# A nanobody against YciE

The target is the ferritin-like metal-binding protein YciE from Oceanospirillaceae.

Target sequence: MSYRTVGDILEFSEGLHRHASALYEQLRDDTQRERVDMMLKLLADHEQRLATALERYRDGNKAAILNEWHQFEAADVADIVMDAKELHMDISVTELVQLALKVDDYLISAYQQLAAEASSAEVRALFEDLANLEQAEKISAVRAALSVDDW

Starting nanobody, numbered sequentially along the chain: QVQLVESGGGLVQAGGSLRLSCAVSGRTFNIKFFGWFRQAPGKEREFVAGIEWKDGTTYVADSAKGRFTISRDNAKNSVYLQMDSLKPEDTALYYCAASYLPYFPGMTIESLFYYWGQGTQVTVSS

The predicted pose of the binder on its target:
């Protein structure tokens, strides 16, 4: 049973997005396939926008909210974190989207659970906002992938 | 971009000591956790010790507890691994690694570390 403050959870979530963004940018250096490169850029930018939003939530909230303790388990994060060895040069646009969605789906589920268990209305609203933001960015990433595939 | 360069490896007799250094350069403000991993011939890379950059809290694997100490020097942007009471089974290539993720109980798996050094060899003779 593990407890983290709201601030720690936001820091963790930001780190996941920054890790993903870095991996996508790294693979761009290795690939010469234009459609894969375009998708990697879109995914890296997607992850960076989410990381920046989480940083703003951390910076913009009161210490009292950020210091509230909640049950949060991160033991399964290794299952969703992308390993560089899985990002091979032959990877398809479809495979890249599927890997990116694993991180988004993990966080959406975590935020929804944290919102349902929140100790205050302010914390509930924060995690509901984050779940909605992740869902909106997920939809945007899927739409971008469909556009790249039509090329 | 973060670069990690290990140094301090070498040949040492069992019972001896070595101090490994990891020089950290580049954009480090988003790095939350640094770790030392090792890989013996024919084995998987394994976590040895780690340190939270913000507050200096340390974590040491059971196989190294009481013998190895991880520390940092913020002024020199460096992470150190002091290895005492060395045993032949400590022989391995030692890697410094860095992560965007803060510590949590699963923070011992190599895929959670984005940046890696080239490694420094430690050889402990009988």
């Amino acid at each position: 049973m593990s407890y983290r403050t709201v601030g720690d959870i936001l820091e963790f979530s930001e780190g996941l997005h920054r890790h993903a963004s870095a991996l996508y940018e790294q693979l761009r250096d290795d690939t010469q396939r234009e459609r894969v490169d375009m998708m990697l850029k879109l995914l890296a930018d997607h992850e960076q926008r989410l990381a920046t939003a989480l940083e703003r939530y951390r910076d913009g909230n009161k210490a009292a909210i950020l210091n509230e303790w909640h049950q949060f388990e991160a033991a399964d994060v290794a299952d969703i974190v992308m390993d560089a060895k899985e990002l091979h040069m032959d990877i398809s646009v479809t495979e890249l989207v599927q890997l990116a969605l694993k991180v988004d789906d993990y966080l959406i589920s975590a935020y929804q659970q944290l919102a349902a268990e929140a100790s205050s209305a302010e914390v509930r609203a924060l995690f509901e906002d984050l779940a909605n933001l992740e869902q909106a960015e997920k939809i945007s990433a899927v739409r971008a992938a469909l556009s790249v595939d039509d090329w | 971009q973060v670069q990690l360069v290990e140094s301090g490896g070498g040949l040492v007799q069992a019972g001896g000591s070595l101090r490994l250094s990891c020089a950290v350069s580049g954009r480090t403000f988003n790095i939350k956790f640094f770790g030392w991993f090792r890989q013996a011939p024919g084995k998987e890379r394994e976590f040895v010790a780690g340190i939270e950059w913000k507050d200096g809290t340390t974590y040491v694997a059971d196989s190294a507890k009481g013998r190895f100490t991880i520390s940092r020097d913020n002024a020199k942007n460096s992470v150190y691994l002091q290895m005492d009471s060395l045993k032949p089974e400590d022989t391995a290539l030692y890697y410094c690694a860095a992560s965007y993720l803060p510590y949590f109980p699963g923070m011992t798996i190599e895929s959670l570390f984005y940046y890696w050094g080239q490694g420094t060899q430690v050889t402990v003779s009988s």

All structures and binding changes here are computed predictions, not measurements.

1. Three CDR3 changes come together: tyrosine 100 to leucine, isoleucine 109 to valine and leucine 112 to aspartate. Tyr100 lies against the target's Gly15, Arg18 and His19, Ile109 grazes its Ala78, and Leu112 rests on its Val77 and Val81. With these changes, engagement will likely be severely impaired. No reliable pose emerges. A carboxylate facing valines is a plausible culprit, though it is not tested alone.

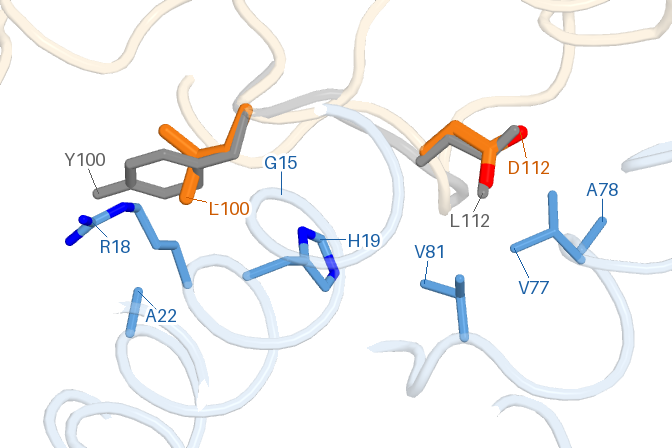
Tyrosine 100 to leucine and leucine 112 to aspartate, overlaid on the earlier pose near target His19 and Val81, with old side chains gray, new ones orange and target residues blue. Throughout, dashed lines are the polar contacts of just the one model drawn; a bond that most other predictions lack is treated as absent in the text.

2. Phenylalanine 104, whose ring meets the target's Phe12, Ala74 and Val77, goes to alanine. This is predicted to be a strongly affinity-reducing change. Ala104 reaches only Phe12, suggesting that this hydrophobic patch needs a large side chain to cover it.

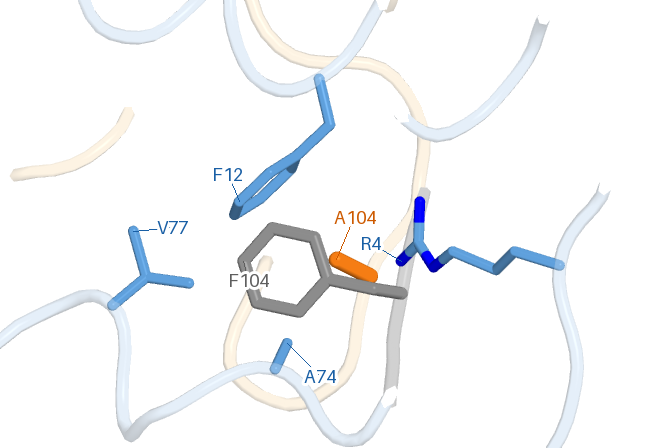
Phenylalanine 104 to alanine, with target Phe12, Ala74 and Val77.

3. Next come tyrosine 100 to arginine, leucine 101 to tyrosine and phenylalanine 104 to lysine. Leu101 sits on the target's Phe12, Gly15 and Leu16, between the patches that Tyr100 and Phe104 cover. The binder is then expected to bind far more weakly, and it finds no dependable pose. Arginine near the target's Arg18, extra bulk against its helix and lysine on a hydrophobic patch could each contribute.

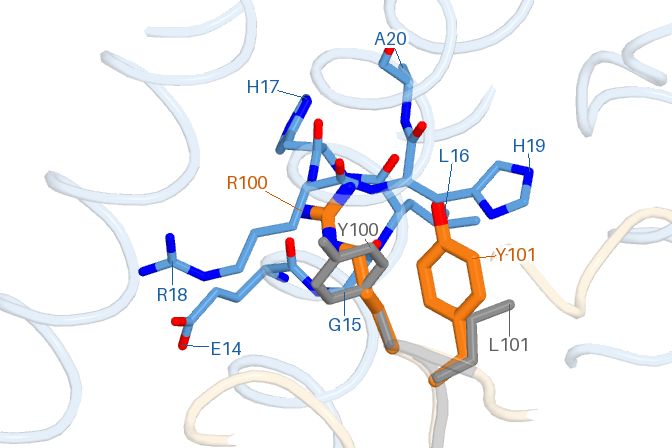
Leucine 101 to tyrosine and tyrosine 100 to arginine, overlaid on the earlier pose beside target Gly15, Leu16, Arg18 and His19.

4. Phenylalanine 113, which only brushes the target's His19, goes to threonine. Engagement will likely be impaired. Thr113 settles against His19, but the pose shifts: the binder's Phe104 trades target Ala74 and Val77 for Arg4 and Asp8, Ser111 leaves target Asp83, and Arg27 reaches target Ala22. The original ring may support the loop's shape.

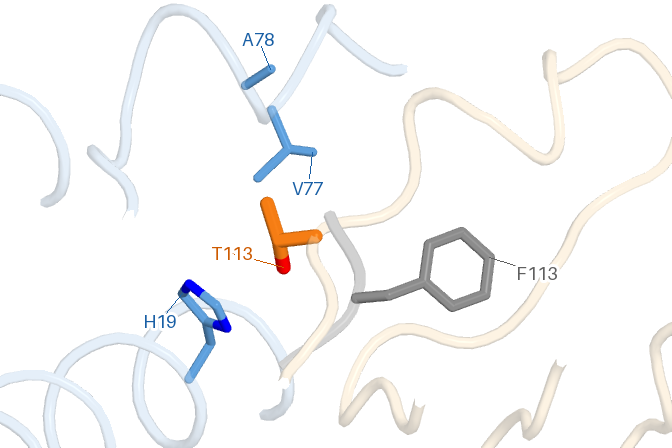
Phenylalanine 113 to threonine, with target His19, Val77 and Ala78.

5. This variant combines asparagine 30 to aspartate in CDR1 with leucine 101 to valine and serine 111 to lysine. Asn30 touches the target's Arg18, Leu101 its Phe12, Gly15 and Leu16, and Ser111 its Asp83. The set is predicted to enhance affinity and becomes the best design so far. Asp30 forms a salt bridge with Arg18, despite the target's Glu14 nearby, and Val101 keeps leucine's partners. Lys111 lies along target Ala78, Val81 and Asp83, hydrogen-bonding to the backbone of Ala78 and Val81 and, through its own backbone, to target His19. The added polar contacts probably help, but the credit cannot be divided.

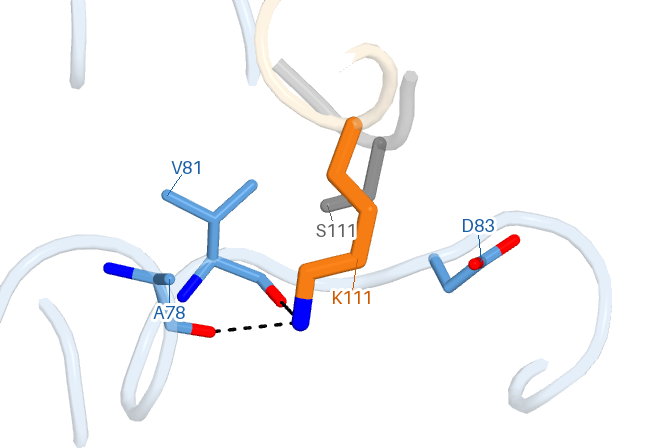
Serine 111 to lysine, with target Ala78, Val81 and Asp83.

6. Tyrosine 100, still against the target's Gly15, Arg18 and His19, goes to histidine. The binder is predicted to bind much more weakly. His100 keeps Gly15 and Arg18 but loses His19, and the binder's Ile109 comes off target Ala78. The smaller ring may seat this version of the loop less well, although these modest losses hardly explain so large a drop.

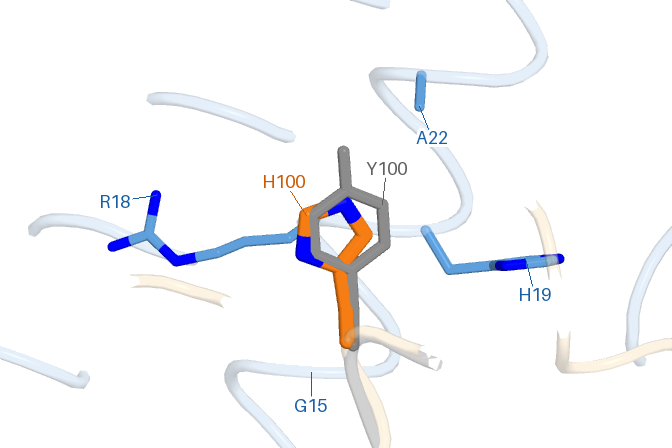
Tyrosine 100 to histidine, with target Gly15, Arg18 and His19.

7. Tyrosine 100 to histidine now joins phenylalanine 104 to glycine and methionine 107 to alanine. In the best design so far, Phe104 spans the target's Arg4, Asp8, Phe12, Phe72 and Ala74, and Met107 meets its Phe12 and Ala74. Engagement will likely be greatly impaired. His100 retains all of tyrosine's partners, but Gly104 merely skims Arg4 and Ala107 makes no lasting contact. Uncovering Phe12 is probably costly, though histidine alone already gives a large predicted loss.

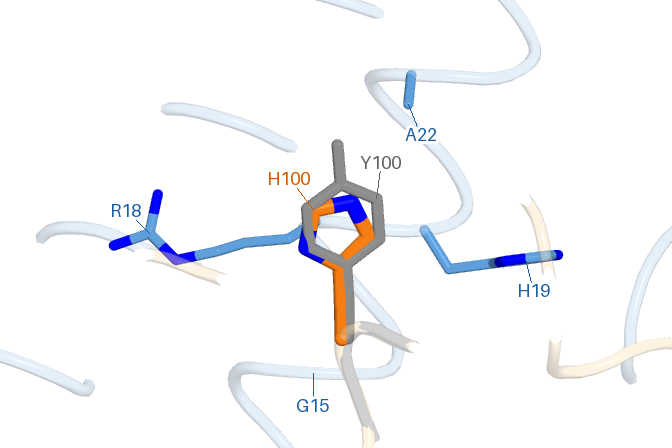
Tyrosine 100 to histidine, beside target Gly15, Arg18, His19 and Ala22.

8. Isoleucine 109, resting on the target's Ala78, goes to leucine. The change is predicted to be about affinity-neutral and is not kept. Leu109 makes the same contact, so either isomer seems to serve. A new salt bridge from the binder's Glu110 to target Lys85, and contact from Leu112 to target Val77, bring no clear advantage.

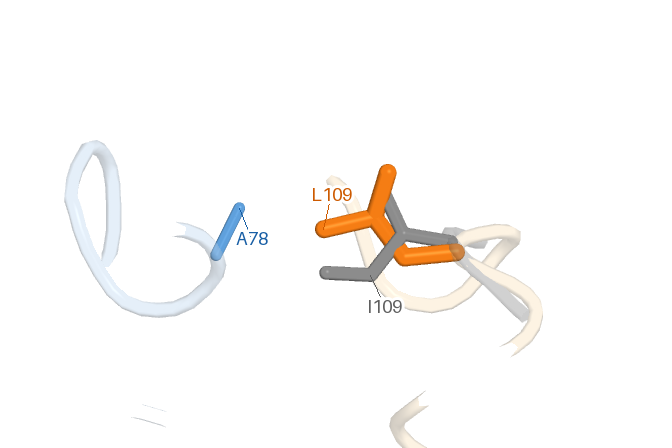
Isoleucine 109 to leucine, with target Ala78.

9. Lysine 111, which reaches the backbone of the target's Ala78 and Val81 and lies beside its Asp83, goes to leucine. The binder is expected to bind more weakly. Leu111 keeps the main-chain bond to target His19 and touches Val81, Met82 and Lys85, but its side chain cannot donate hydrogen bonds. This acidic stretch, with its available carbonyls, appears to prefer a positively charged donor.

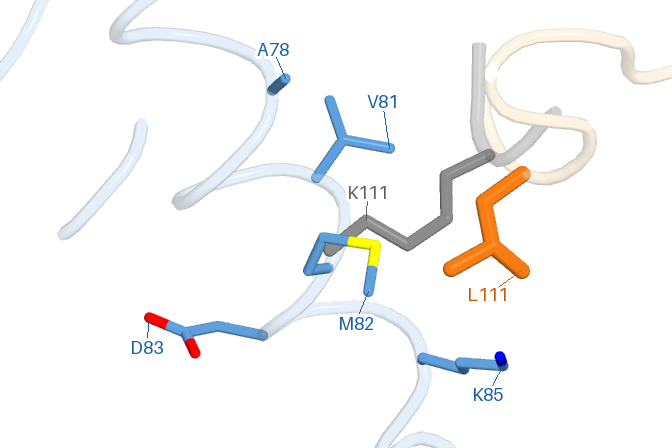
Lysine 111 to leucine, with target Ala78, Val81, Met82, Asp83 and Lys85.

10. Here the changes are tyrosine 100 to histidine, phenylalanine 104 to tryptophan and tyrosine 114 to valine. Tyr100 and Phe104 sit as in variant 7, while Tyr114 contacts the target's His19, Ala22 and Leu23 and hydrogen-bonds to Gln26 and the Ala22 backbone. Engagement will likely be enhanced, making this the best design so far. Trp104 has phenylalanine's partners, perhaps covering them more fully. Val114 sits on Ala22 and Leu23, its backbone bonding to Gln26. The binder's Lys32 gains a salt bridge to target Glu11, while Lys111 loses its bond to target Val81. His100 touches just Gly15 and Arg18, as in variant 6, so the accompanying changes apparently offset or remove its cost.

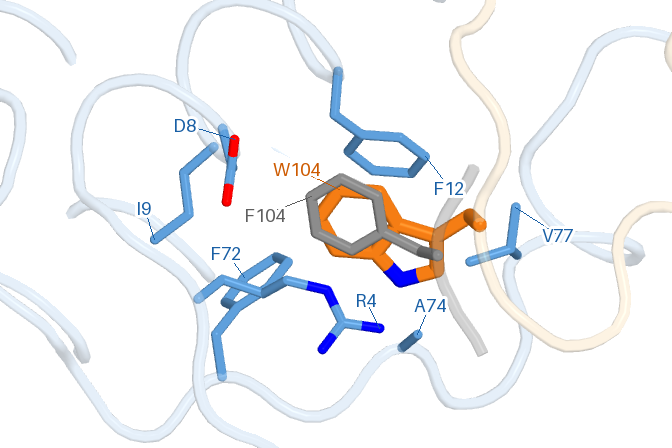
Phenylalanine 104 to tryptophan, with target Arg4, Asp8, Phe12, Phe72 and Ala74.

11. This variant takes histidine 100 to asparagine, proline 105 to glutamate and valine 114 to isoleucine. His100 touches the target's Gly15 and Arg18, Pro105 grazes its Arg4, and Val114 meets its Ala22, Leu23 and Gln26. The combination is predicted to reduce affinity. Asn100 keeps the same partners and Glu105 finds none. Ile114 contacts His19, Leu23 and Gln26, without the hydrogen bond. Losing that bond, or proline's stiffening of the loop, may be responsible.

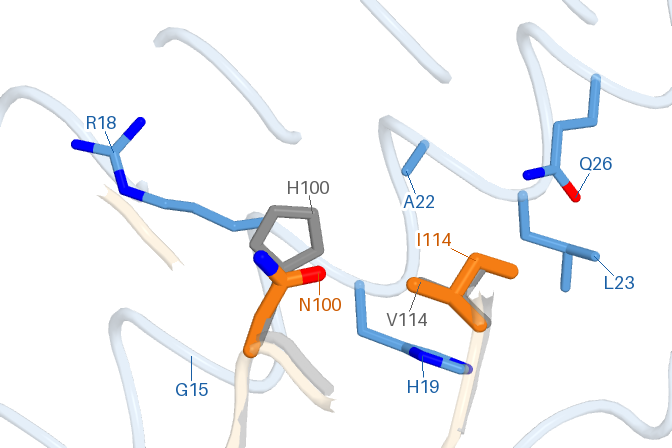
Valine 114 to isoleucine and histidine 100 to asparagine, along the target helix from Gly15 to Gln26.

12. Next are aspartate 30 to tyrosine, histidine 100 to serine and lysine 111 to arginine. Asp30 pairs with the target's Arg18, His100 lies on its Gly15 and Arg18, and Lys111 meets its Ala78 and Asp83. The binder is expected to bind about as strongly as before, and the changes are not kept. Tyr30 touches Arg18 without a salt bridge, and Ser100 hydrogen-bonds to the backbone of target Gly15 and His19. Arg111 forms salt bridges with target Asp79 and Asp83 and bonds to the Asp79 and Val81 backbone. Gains and losses may cancel.

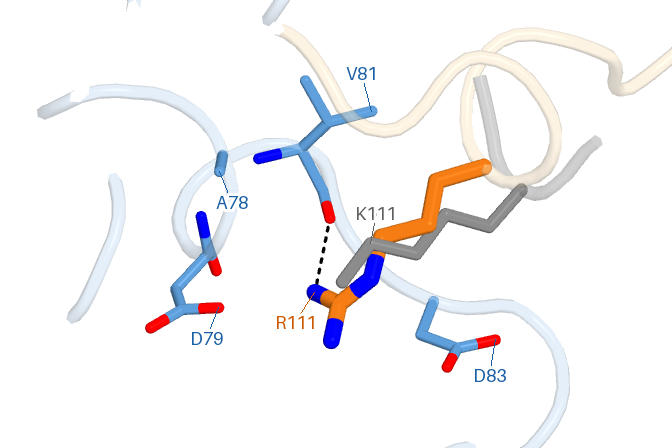
Lysine 111 to arginine, with target Asp79, Val81 and Asp83.

13. Isoleucine 109 to tryptophan comes with leucine 112 to histidine and tyrosine 115 to threonine. The old residues rest, respectively, on the target's Ala78, its Val77 and Val81, and its Ala22. Engagement will likely be impaired. Trp109 and Thr115 hold no stable contact, His112 only skims target His19 and Val81, and the binder's Lys111 stops lying against Ala78. The loss of hydrophobic contact is the likely cause.

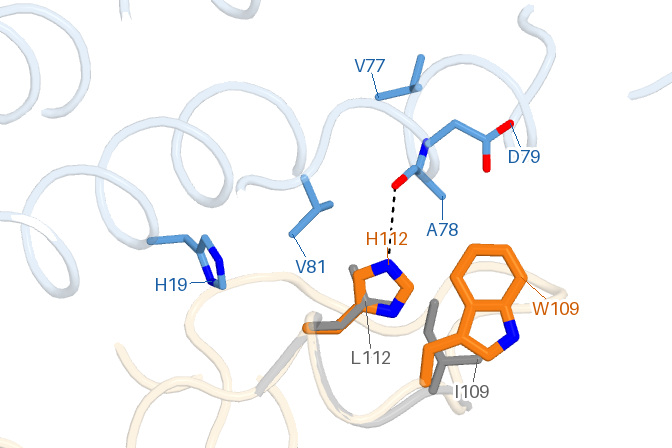
Leucine 112 to histidine and isoleucine 109 to tryptophan, near target Val77, Ala78 and Val81.

14. This variant has aspartate 30 to threonine, lysine 54 to histidine in CDR2, and valine 114 to leucine. Asp30 pairs with the target's Arg18, Lys54 brushes its Glu11, and Val114 meets its Ala22, Leu23 and Gln26. The set is predicted to be roughly affinity-neutral and is not kept. Thr30 still touches Arg18, His54 has no regular partner, and Leu114 covers target His19, Ala22 and Leu23. Neither the Arg18 salt bridge nor the Gln26 hydrogen bond looks indispensable.

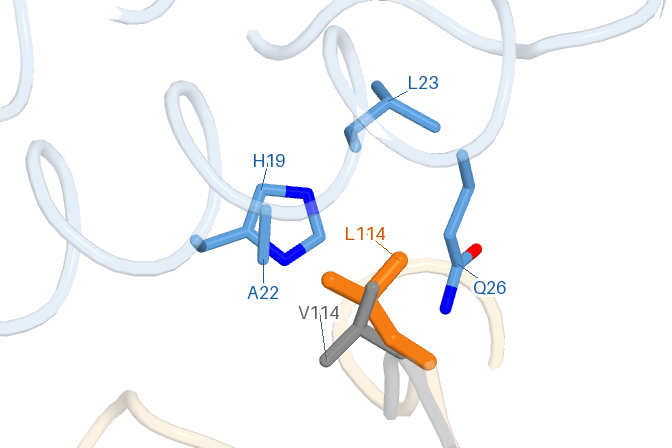
Valine 114 to leucine, with target His19, Ala22, Leu23 and Gln26.

15. Tyrosine 103, a CDR3 residue with no consistent target contact, goes to glycine. The binder is predicted to bind more strongly, and the change is kept. Gly103 makes no contact either, but the binder's Met107 gains target Phe12 and Lys111 regains its bond to the Val81 backbone. Lys32 loses both its salt bridge to target Glu11 and its unfavorable proximity to target Arg58. The effect looks indirect, with glycine perhaps letting the loop settle better.

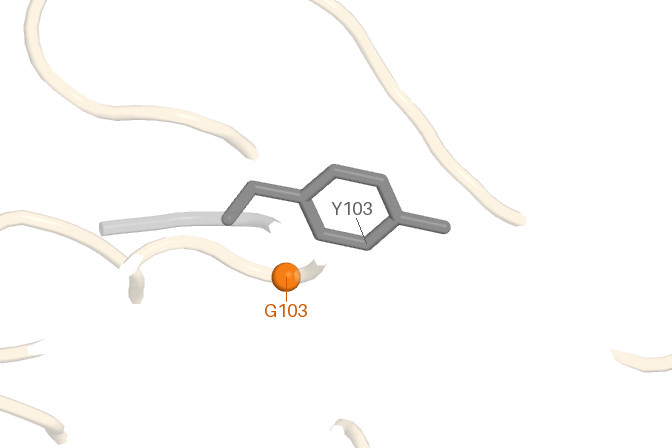
Tyrosine 103 to glycine, with no target residue near enough to be drawn.

The best design overall is variant 15, which also carries the changes from variants 5 and 10. It has a confidently modelled interface and is predicted to bind far better than the starting nanobody.

Final sequence: QVQLVESGGGLVQAGGSLRLSCAVSGRTFDIKFFGWFRQAPGKEREFVAGIEWKDGTTYVADSAKGRFTISRDNAKNSVYLQMDSLKPEDTALYYCAASHVPGWPGMTIEKLFVYWGQGTQVTVSS

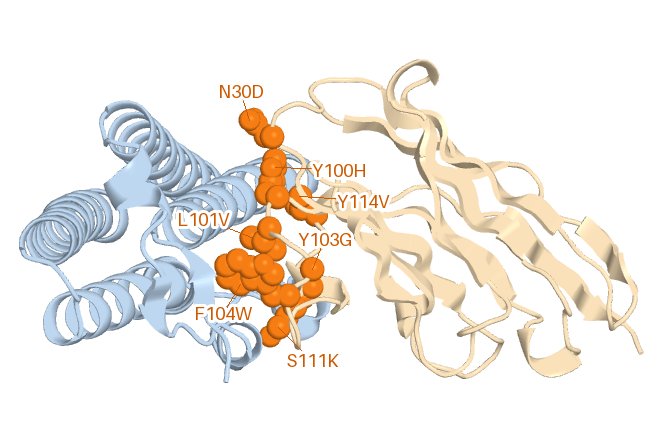
The final complex, with the target pale blue, the binder pale orange and side chains that differ from the start as orange spheres.

The predictions favor a binder whose CDR3 carries most of the interface. Position 104 wants a large aromatic over the target's Phe12, Phe72 and Ala74, flanked by Pro102 and Met107. Position 111 wants a long, positive hydrogen-bond donor for the backbone and acidic residues around target Val81 and Asp83. Aliphatic side chains suit 101, 109, 112 and 114, facing target Leu16, Ala78, Val81 and Leu23 respectively, and glycine is preferred to tyrosine at 103. Position 100 depends on context, accommodating histidine or serine only alongside other changes. Salt bridges from Asp30, Lys54 and Glu110 to target Arg18, Glu11 and Lys85 complete the model, though none is shown to be essential. The predictions argue against shrinking 104, putting leucine at 111 or replacing Phe113 with threonine and, less certainly, against charged or polar side chains at 104 and 112.